# Side-chain swaps in a minibinder against a bacterial CinA C-terminal domain-containing protein

The target is a bacterial CinA C-terminal domain-containing protein.

Target sequence: MKGSNDTKLEKIIGDLLLEKKLTLGTAESCTGGLIAKRITDISGSSEYFLGSVVAYDNSVKEKVLGVSGDTLLKFGAVSEETALAMAHGANKLLRTDFALASTGIAGPGGGTESKPVGLVYISLVGQNISICNKCLFLGNRDEIRRRSATLALNLLKRSLEKI

Starting binder sequence: MKAKIYKRGKWKVAVVLDDDGNVSFVLADENYEIFESDLDFFIEIFSEPSPEEIKQAIELLKKMGIDISELNQ

Predicted structure:
């Protein structure tokens, strides 16, 4: 393990959420539950983490998270519009203060010229915040998924530090 | 390992260079707040990139005009 600082990103997030009395939910596609897994690695995370939706198929994005069929048709599952709608859907469904979402192309297949393998949108909504970041990761499927989860958690941490 | 964040157009590019000179990295758009204090997380994730990933990384860095020679010092 690199670094002498043993304070994990997930622990910092948990401490911030507890201090500020805020709750969190997630909506994950390409990361497959990895963001939620990392959050729940922290003992006591049930105090602030209410749950997650793994929306791997578009029907789950639509029926569970309320992403409109028009959004999916017009922009596709891997888009800023869908990532924000997924985060809003989780925020509303789970009744949390914040919700993170991820949607992207972890590969090895599924990419196109305009939406290559490694393209991932990460979004955060809540407390009048609405952010979506477009990321492009290199690497294999596992690396893309892990890196996506790290950047999503970092987006949350930085946003919590500003409020 | 060594790491640095570069800015090119609408992209932030967190570049990680191992002791053998192999490159890996992540791109995020201009709105993503990546600080140098975050680089330890990326270094941990980027260990052992494949030869193809290294080749892709080098090609993309060249296209973006990023010279990583300063990182080798």
């Amino acid at each position: 393990m690199k670094g002498s600082n043993d304070t994990k990103l997930e622990k910092i997030i948990g401490d911030l959420l507890l201090e500020k009395k805020l709750t969190l939910g997630t909506a994950e596609s390409c990361t497959g539950g990895l963001i939620a897994k990392r959050i729940t690695d922290i003992s006591g995370s049930s105090e602030y983490f209410l749950g997650s939706v793994v929306a791997y198929d578009n029907s789950v994005k639509e029926k569970v998270l309320g992403v409109s069929g028009d959004t999916l048709l017009k922009f596709g599952a891997v888009s800023e519009e869908t990532a924000l709608a997924m985060a809003h859907g989780a925020n509303k469904l789970l009744r949390t203060d914040f919700a993170l979402a991820s949607t992207g192309i972890a590969g090895p297949g599924g990419g196109t010229e305009s939406k290559p393998v490694g393209l991932v949108y990460i979004s955060l909504v809540g407390q009048n915040i609405s952010i979506c970041n477009k990321c492009l990761f290199l690497g294999n499927r596992d690396e893309i998924r892990r890196r996506s989860a790290t950047l999503a958690l970092n987006l949350l941490k930085r946003s919590l530090e500003k409020i | 390992m060594k790491a640095k964040i570069y800015k090119r157009g609408k992209w932030k590019v967190a570049v990680v260079l191992d002791d053998d000179g192999n490159v890996s990295f992540v791109l995020a758009d201009e709105n993503y707040e990546i600080f140098e204090s975050d680089l330890d997380f990326f270094i941990e994730i980027f260990s052992e990139p494949s030869p193809e990933e290294i080749k892709q990384a080098i090609e993309l860095l060249k296209k973006m005009g990023i010279d990583i020679s300063e990182l080798n010092q």

All structures and outcomes described here are computed predictions, not measurements.

1. The first candidate applies p.Met1Gln + p.Phe25Gln + p.Asp29Asn to the starting binder, which is the current lead. Binder Met1 has no stable partner, Phe25 rests on target Leu138, and Asp29 hydrogen-bonds to target Asn133 and the Lys134 backbone. Against the target, these swaps make for a much worse predicted binder. No reliable binding arrangement emerges, and the three effects cannot be separated.

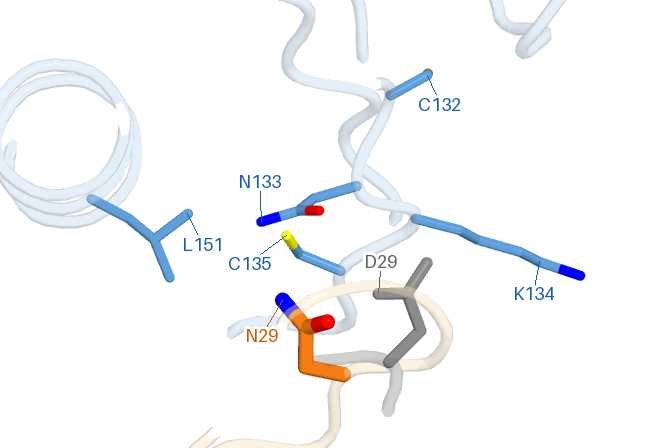
Swap p.Asp29Asn, with the old side chain gray, the new one orange, and target Cys132, Asn133, Lys134, Cys135 and Leu151 blue. Each close-up shows one of several predicted models, with close polar atoms joined by dashes; the discussion ignores those that don't recur across predictions.

2. The swap p.Ala28Tyr enlarges a residue on the binder's third strand that grazes target Lys134 and Cys135. With tyrosine installed, the binder is expected to prove inferior to the current lead. Its placement becomes uncertain, perhaps because a bulky ring cannot fit where the binder and target strands pair.

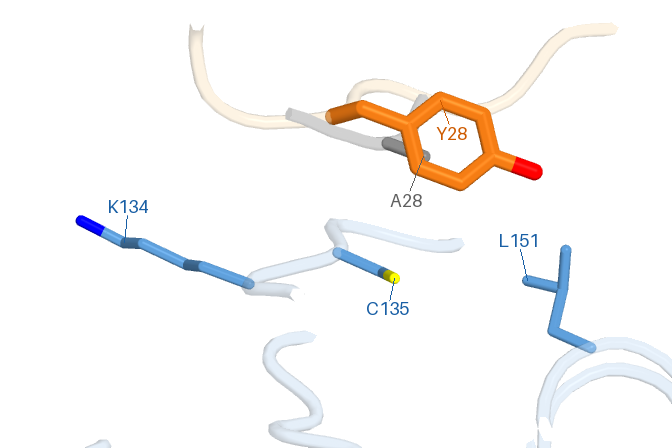
Swap p.Ala28Tyr beside target Lys134, Cys135 and Leu151.

3. In the binder's second helix, p.Gln56Val replaces a glutamine lightly touching target Leu138. The variant yields a large predicted affinity loss. It has no dependable position on the target. So slight a contact hardly explains this, although β-branched valine may suit the helix poorly.

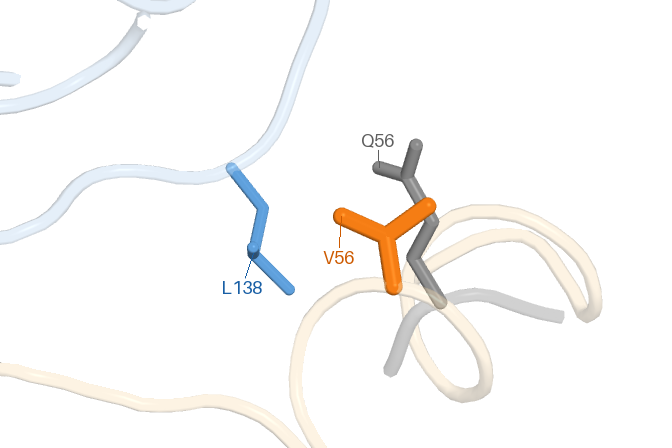
Swap p.Gln56Val beside target Leu138.

4. On the binder's second strand, p.Trp11Asp replaces a ring lying against target Lys134 and Leu136. In the prediction, this swap seems to hurt binding severely. The complex is poorly defined, plausibly because a short carboxylate cannot cover the leucine and the lysine's hydrocarbon stem as tryptophan does.

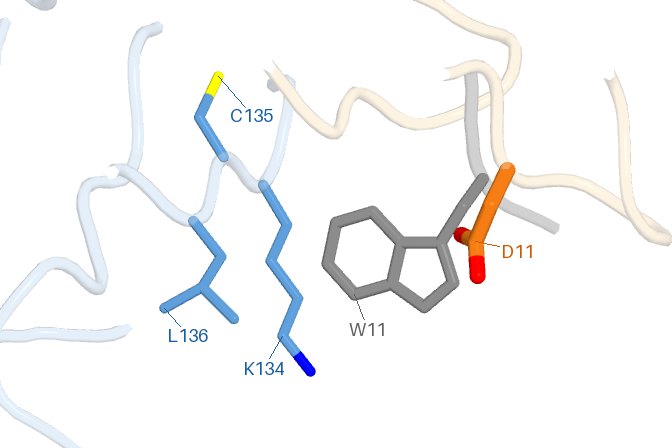
Swap p.Trp11Asp, overlaid on the earlier design's pose, with target Lys134, Cys135 and Leu136.

5. The swap p.Glu53Leu alters a second-helix residue that touches target Gly139 and sits near the similarly charged target Glu143. Carrying it, the binder forms a modelled interaction far weaker than that of the current lead. No trustworthy arrangement results. Any relief of charge repulsion may be outweighed by the loss of a polar group suited to this site.

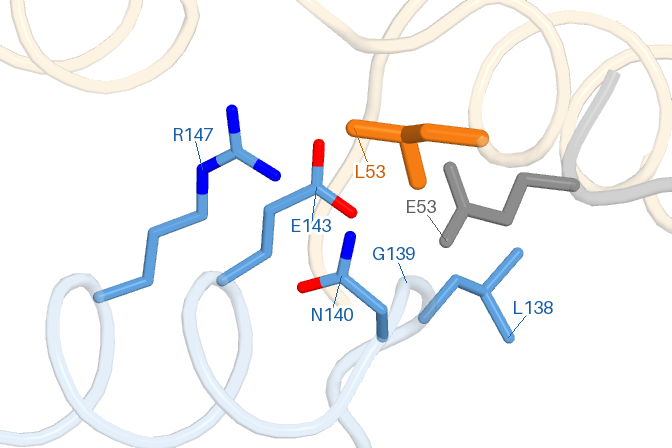
Swap p.Glu53Leu among target Leu138, Gly139, Asn140, Glu143 and Arg147.

6. This candidate combines p.Val26Ile + p.Glu33Trp + p.Phe35Asp. Binder Val26 contacts target Phe137, Glu33 forms a salt bridge with target Lys162, and Phe35 leans on target Arg158. Assessed against the target, the variant shows essentially no change in computed affinity, and it is not kept. Ile26 only brushes target Leu136 and Phe137, Trp33 meets target Ile131 and Arg158, and Asp35 pairs with that arginine. Packing lapses between binder Trp11 and target Leu136, and between binder Asp29 and target Lys134, so gains and losses may cancel.

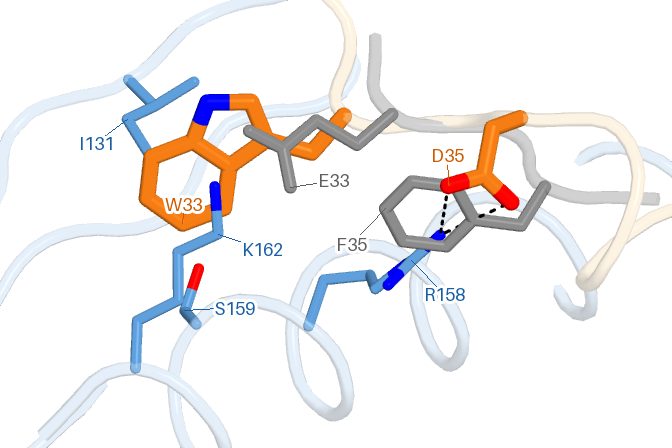
Swaps p.Glu33Trp + p.Phe35Asp with target Ile131, Arg158, Ser159 and Lys162.

7. In the binder's first helix, p.Phe46Glu replaces a ring resting on target Arg147. The swap makes for a much worse predicted binder, with no settled placement. Although glutamate could pair with arginine, this position appears to need nonpolar packing more than an opposite charge.

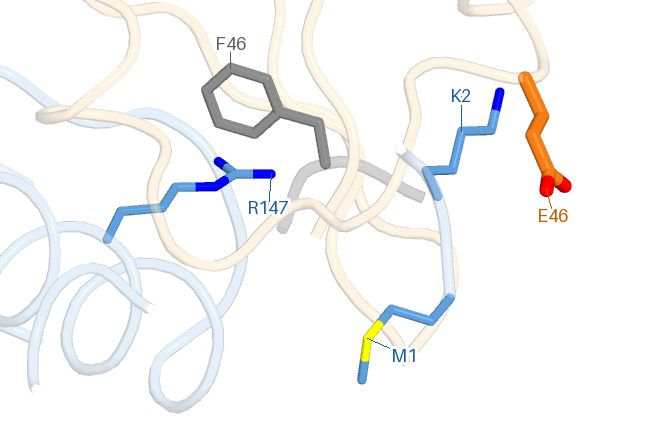
Swap p.Phe46Glu, overlaid on the earlier design's pose, with target Met1, Lys2 and Arg147.

8. The next candidate is p.Tyr32Phe + p.Phe46Leu + p.Pro49Leu. Binder Tyr32 lies against target Asn133 and Leu151, hydrogen-bonding to the latter's backbone, while Phe46 contacts target Arg147 and Pro49 grazes target Glu143. With these installed, the binder is predicted to prove far inferior. It cannot be placed reliably. Losing the tyrosine hydroxyl or the proline's rigidity could matter, but neither change is tested alone.

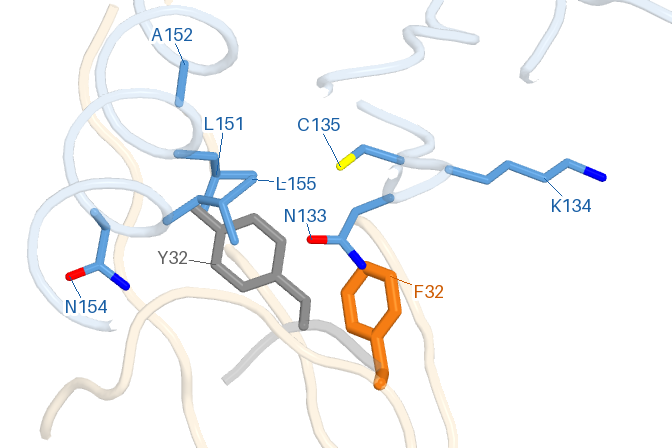
Swap p.Tyr32Phe, overlaid on the earlier design's pose, near target Asn133, Cys135, Leu151 and Leu155.

9. The swap p.Ser37Gln lengthens a first-helix residue hydrogen-bonded to target Arg158. Predicted affinity is roughly at parity with the current lead, which stays in place. Gln37 merely skims the arginine, and binder Trp11 loses contact with target Leu136, suggesting that the serine's bond is dispensable.

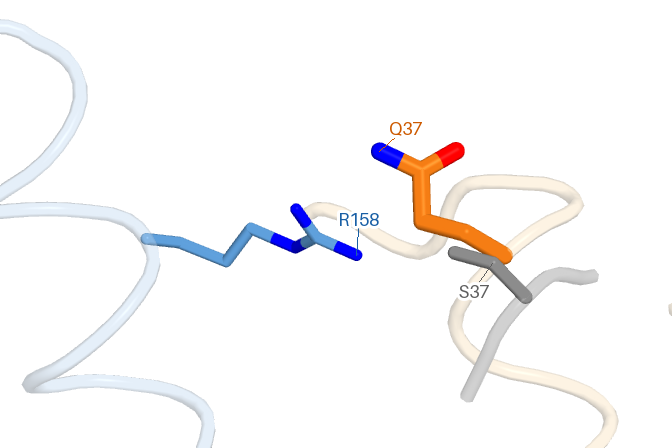
Swap p.Ser37Gln beside target Arg158.

10. One residue along, p.Asp38Gln neutralizes a side chain salt-bridged to target Arg158. As modelled, the swap seems to hurt binding. The binder's position becomes doubtful, probably because an amide can hydrogen-bond but cannot supply the complementary charge.

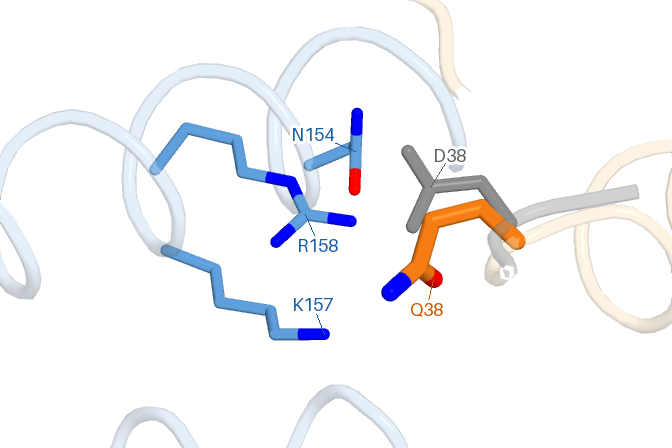
Swap p.Asp38Gln, overlaid on the earlier design's pose, with target Asn154, Lys157 and Arg158.

11. The swap p.Asp38Gly removes the same partner of target Arg158 altogether. Carrying glycine, the binder forms a weaker predicted interaction than the current lead does. Again no clear arrangement emerges. Glycine may loosen the helix, but the missing charge is the simpler explanation for both swaps here.

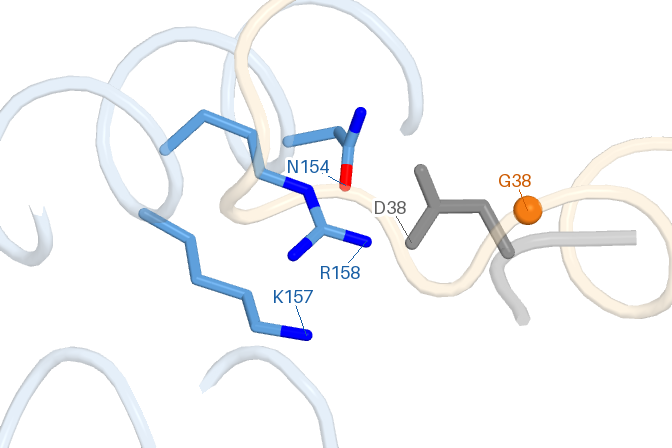
Swap p.Asp38Gly, overlaid on the earlier design's pose, with target Asn154, Lys157 and Arg158.

12. The candidate p.Phe25Ala + p.Val26Ile + p.Ile45Met spans the third strand and first helix. Binder Phe25 contacts target Leu138, Val26 meets target Phe137, and Ile45 rests on target Arg147 and Thr150. Assessed against the target, it shows a large gain in computed affinity and becomes the current lead. Ala25 scarcely reaches Leu138, while Ile26 keeps Phe137 and adds target Arg147 and Leu151. Met45 lies against target Arg146 and Thr150, its backbone hydrogen-bonding to Arg147. Binder Asp38 gains a salt bridge to target Lys157, and binder Asp40 and Phe41 reach target Asn5 and Ile12, respectively. Better nonpolar fit may be responsible, but no single swap can be credited.

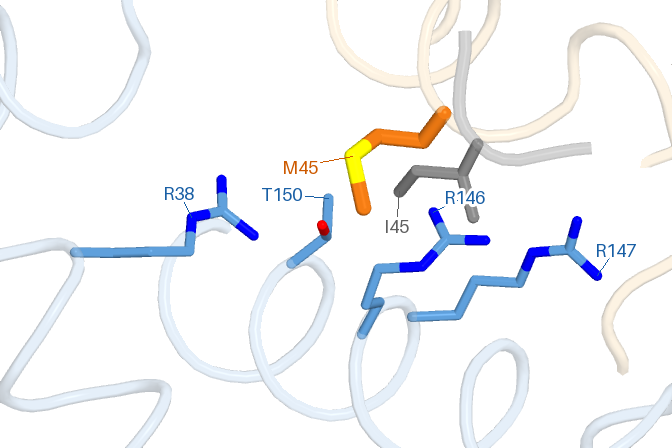
Swap p.Ile45Met with target Arg38, Arg146, Arg147 and Thr150.

13. The swap p.Phe35Glu replaces the first-helix ring leaning on target Arg158. It makes for an essentially unchanged predicted binder and is not kept. Glu35 still lies against the arginine, while binder Tyr32 trades its contacts with target Leu155 for one with target Ile122. As candidate 6 also suggests, position 35 seems not to need a ring.

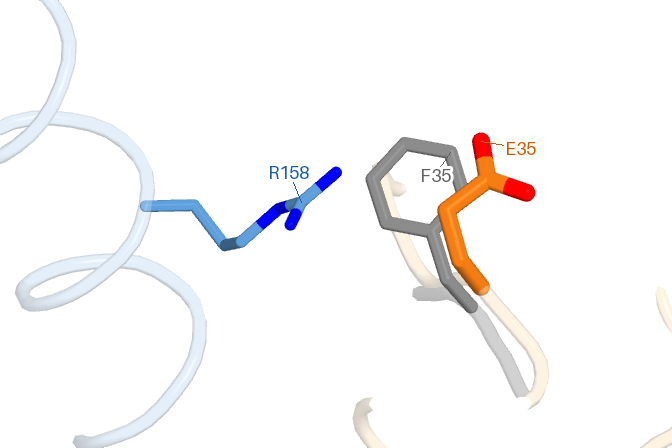
Swap p.Phe35Glu beside target Arg158.

14. This candidate carries p.Trp11Phe + p.Asp29Lys + p.Tyr32Gln. Binder Trp11 covers target Lys134, Cys135 and Leu136, and Asp29 hydrogen-bonds to target Asn133 and Lys134. Binder Tyr32 touches target Asn133, Leu151 and Leu155, bonding to both leucine backbones. With these swaps installed, the binder is expected to prove far inferior. Its placement is unresolved. Reduced aromatic surface or a positive charge near target Lys134 could each contribute.

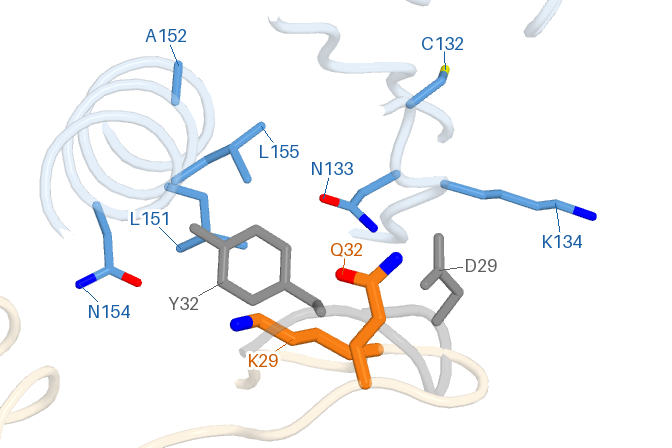
Swaps p.Tyr32Gln + p.Asp29Lys, overlaid on the earlier design's pose, near target Asn133, Lys134, Leu151 and Leu155.

15. The swap p.Ile34Thr puts a smaller, polar residue at a binder loop position that grazes target Asn154. The variant yields a predicted affinity gain and becomes the current lead. Thr34 only brushes target Lys162, but the binder shifts: its Tyr32 reaches target Cys135, and its Phe41 settles on target Thr150 and Leu151. Binder Trp11 leaves Cys135, Ile26 leaves target Arg147, and Asp29 loses its hydrogen bond to target Asn133. The benefit may come from this reseating more than from any threonine contact.

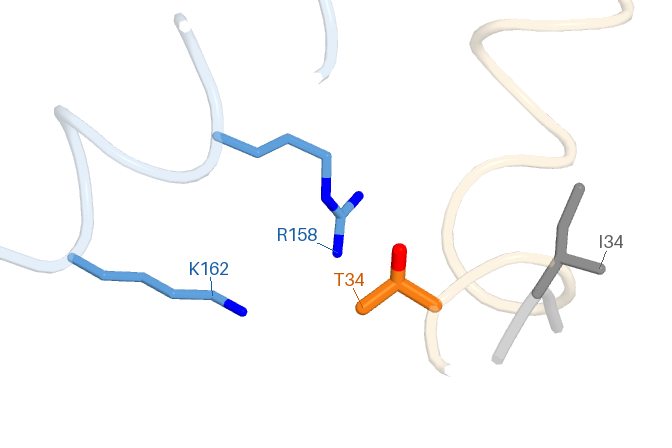
Swap p.Ile34Thr, with the old binder overlaid on the new pose, near target Arg158 and Lys162.

16. The swap p.Glu48Trp changes a binder loop residue with no lasting target contact. In the prediction, it seems to hurt binding greatly. Trp48 finds no steady partner either, and binder Ile26 loses contact with target Phe137. The local contacts do not explain so large an effect.

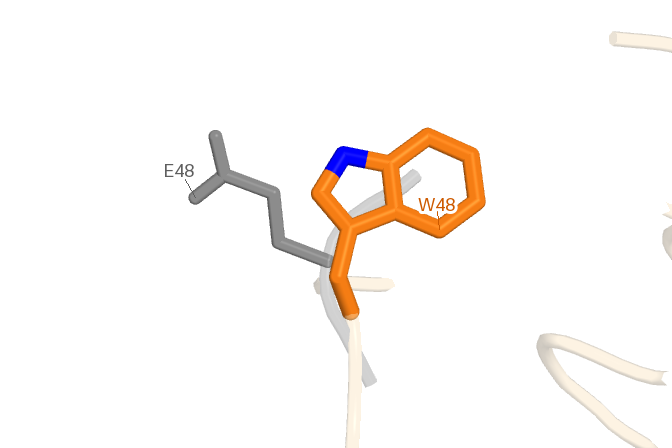
Swap p.Glu48Trp, with the old binder overlaid on the new pose and no target residue close enough to draw.

17. The swap p.Met45Glu puts a charge on the first-helix residue lying against target Arg147 and Thr150. Carrying it, the binder forms a computed interaction far weaker than that of the current lead. No dependable complex results. Since both isoleucine and methionine are accommodated, this patch probably favors a nonpolar side chain.

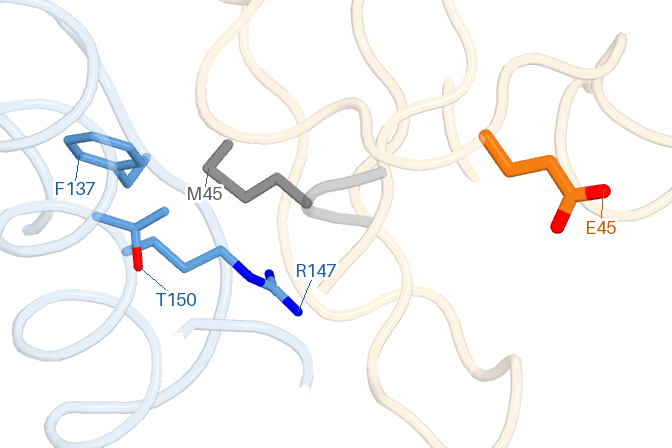
Swap p.Met45Glu, overlaid on the earlier design's pose, with target Phe137, Arg147 and Thr150.

18. The swap p.Phe46Leu exchanges the first-helix ring on target Arg147 for a smaller aliphatic group. Assessed against the target, the variant shows a gain in predicted affinity and becomes the current lead. Leu46 keeps the same partner, so contacts alone do not explain the gain, though leucine may fit more comfortably while remaining nonpolar. The loss in candidate 8 may therefore reflect its other swaps or the earlier background.

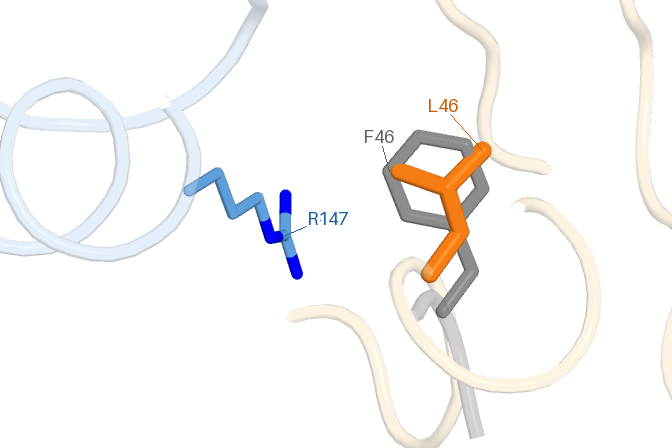
Swap p.Phe46Leu beside target Arg147.

The best design overall is candidate 18, which carries p.Phe25Ala + p.Val26Ile + p.Ile34Thr + p.Ile45Met + p.Phe46Leu. It is predicted to bind far better than the starting binder, through a confidently modelled interface.

Final binder sequence: MKAKIYKRGKWKVAVVLDDDGNVSAILADENYETFESDLDFFIEMLSEPSPEEIKQAIELLKKMGIDISELNQ

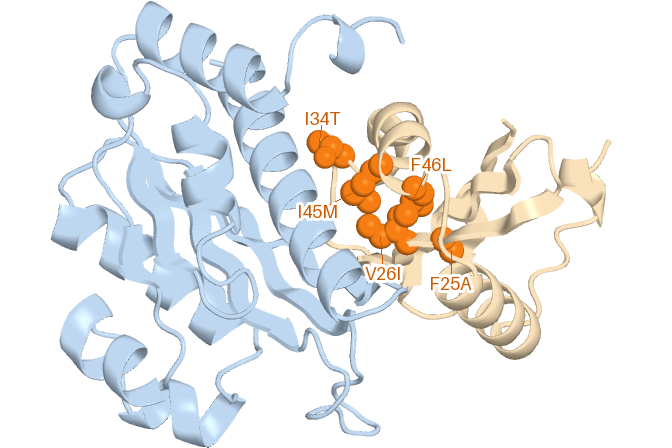
The whole final complex, with the target pale blue, the binder pale orange, and side chains that differ from the start as orange spheres.

For this target, the predictions favor a binder strand that pairs, through the backbones of Leu27 and Asp29, with target Leu136 and Lys134. Around it they favor a small residue at binder position 28, a large aromatic at 11, isoleucine at 26 against target Phe137, and tyrosine at 32 against target Asn133, Cys135 and Leu151. The evidence for positions 26 and 32, as for alanine at 25, comes only from combined swaps.

In the binder's first helix, the predictions favor nonpolar Phe41, Met45 and Leu46 over target Arg147, Thr150 and Leu151, an acid at 38 facing target Arg158, and threonine just before the helix at 34. In the second helix, they favor polar Glu53 and Gln56, which in the final complex form a salt bridge with target Arg147 and a hydrogen bond to the target Gly139 backbone, respectively. Binder positions 35 and 37 appear tolerant. The changes to avoid, on these predictions, are acids at 11, 45 or 46, bulky rings at 28 or 48, nonpolar replacements at 53 or 56, and loss of the charge at 38.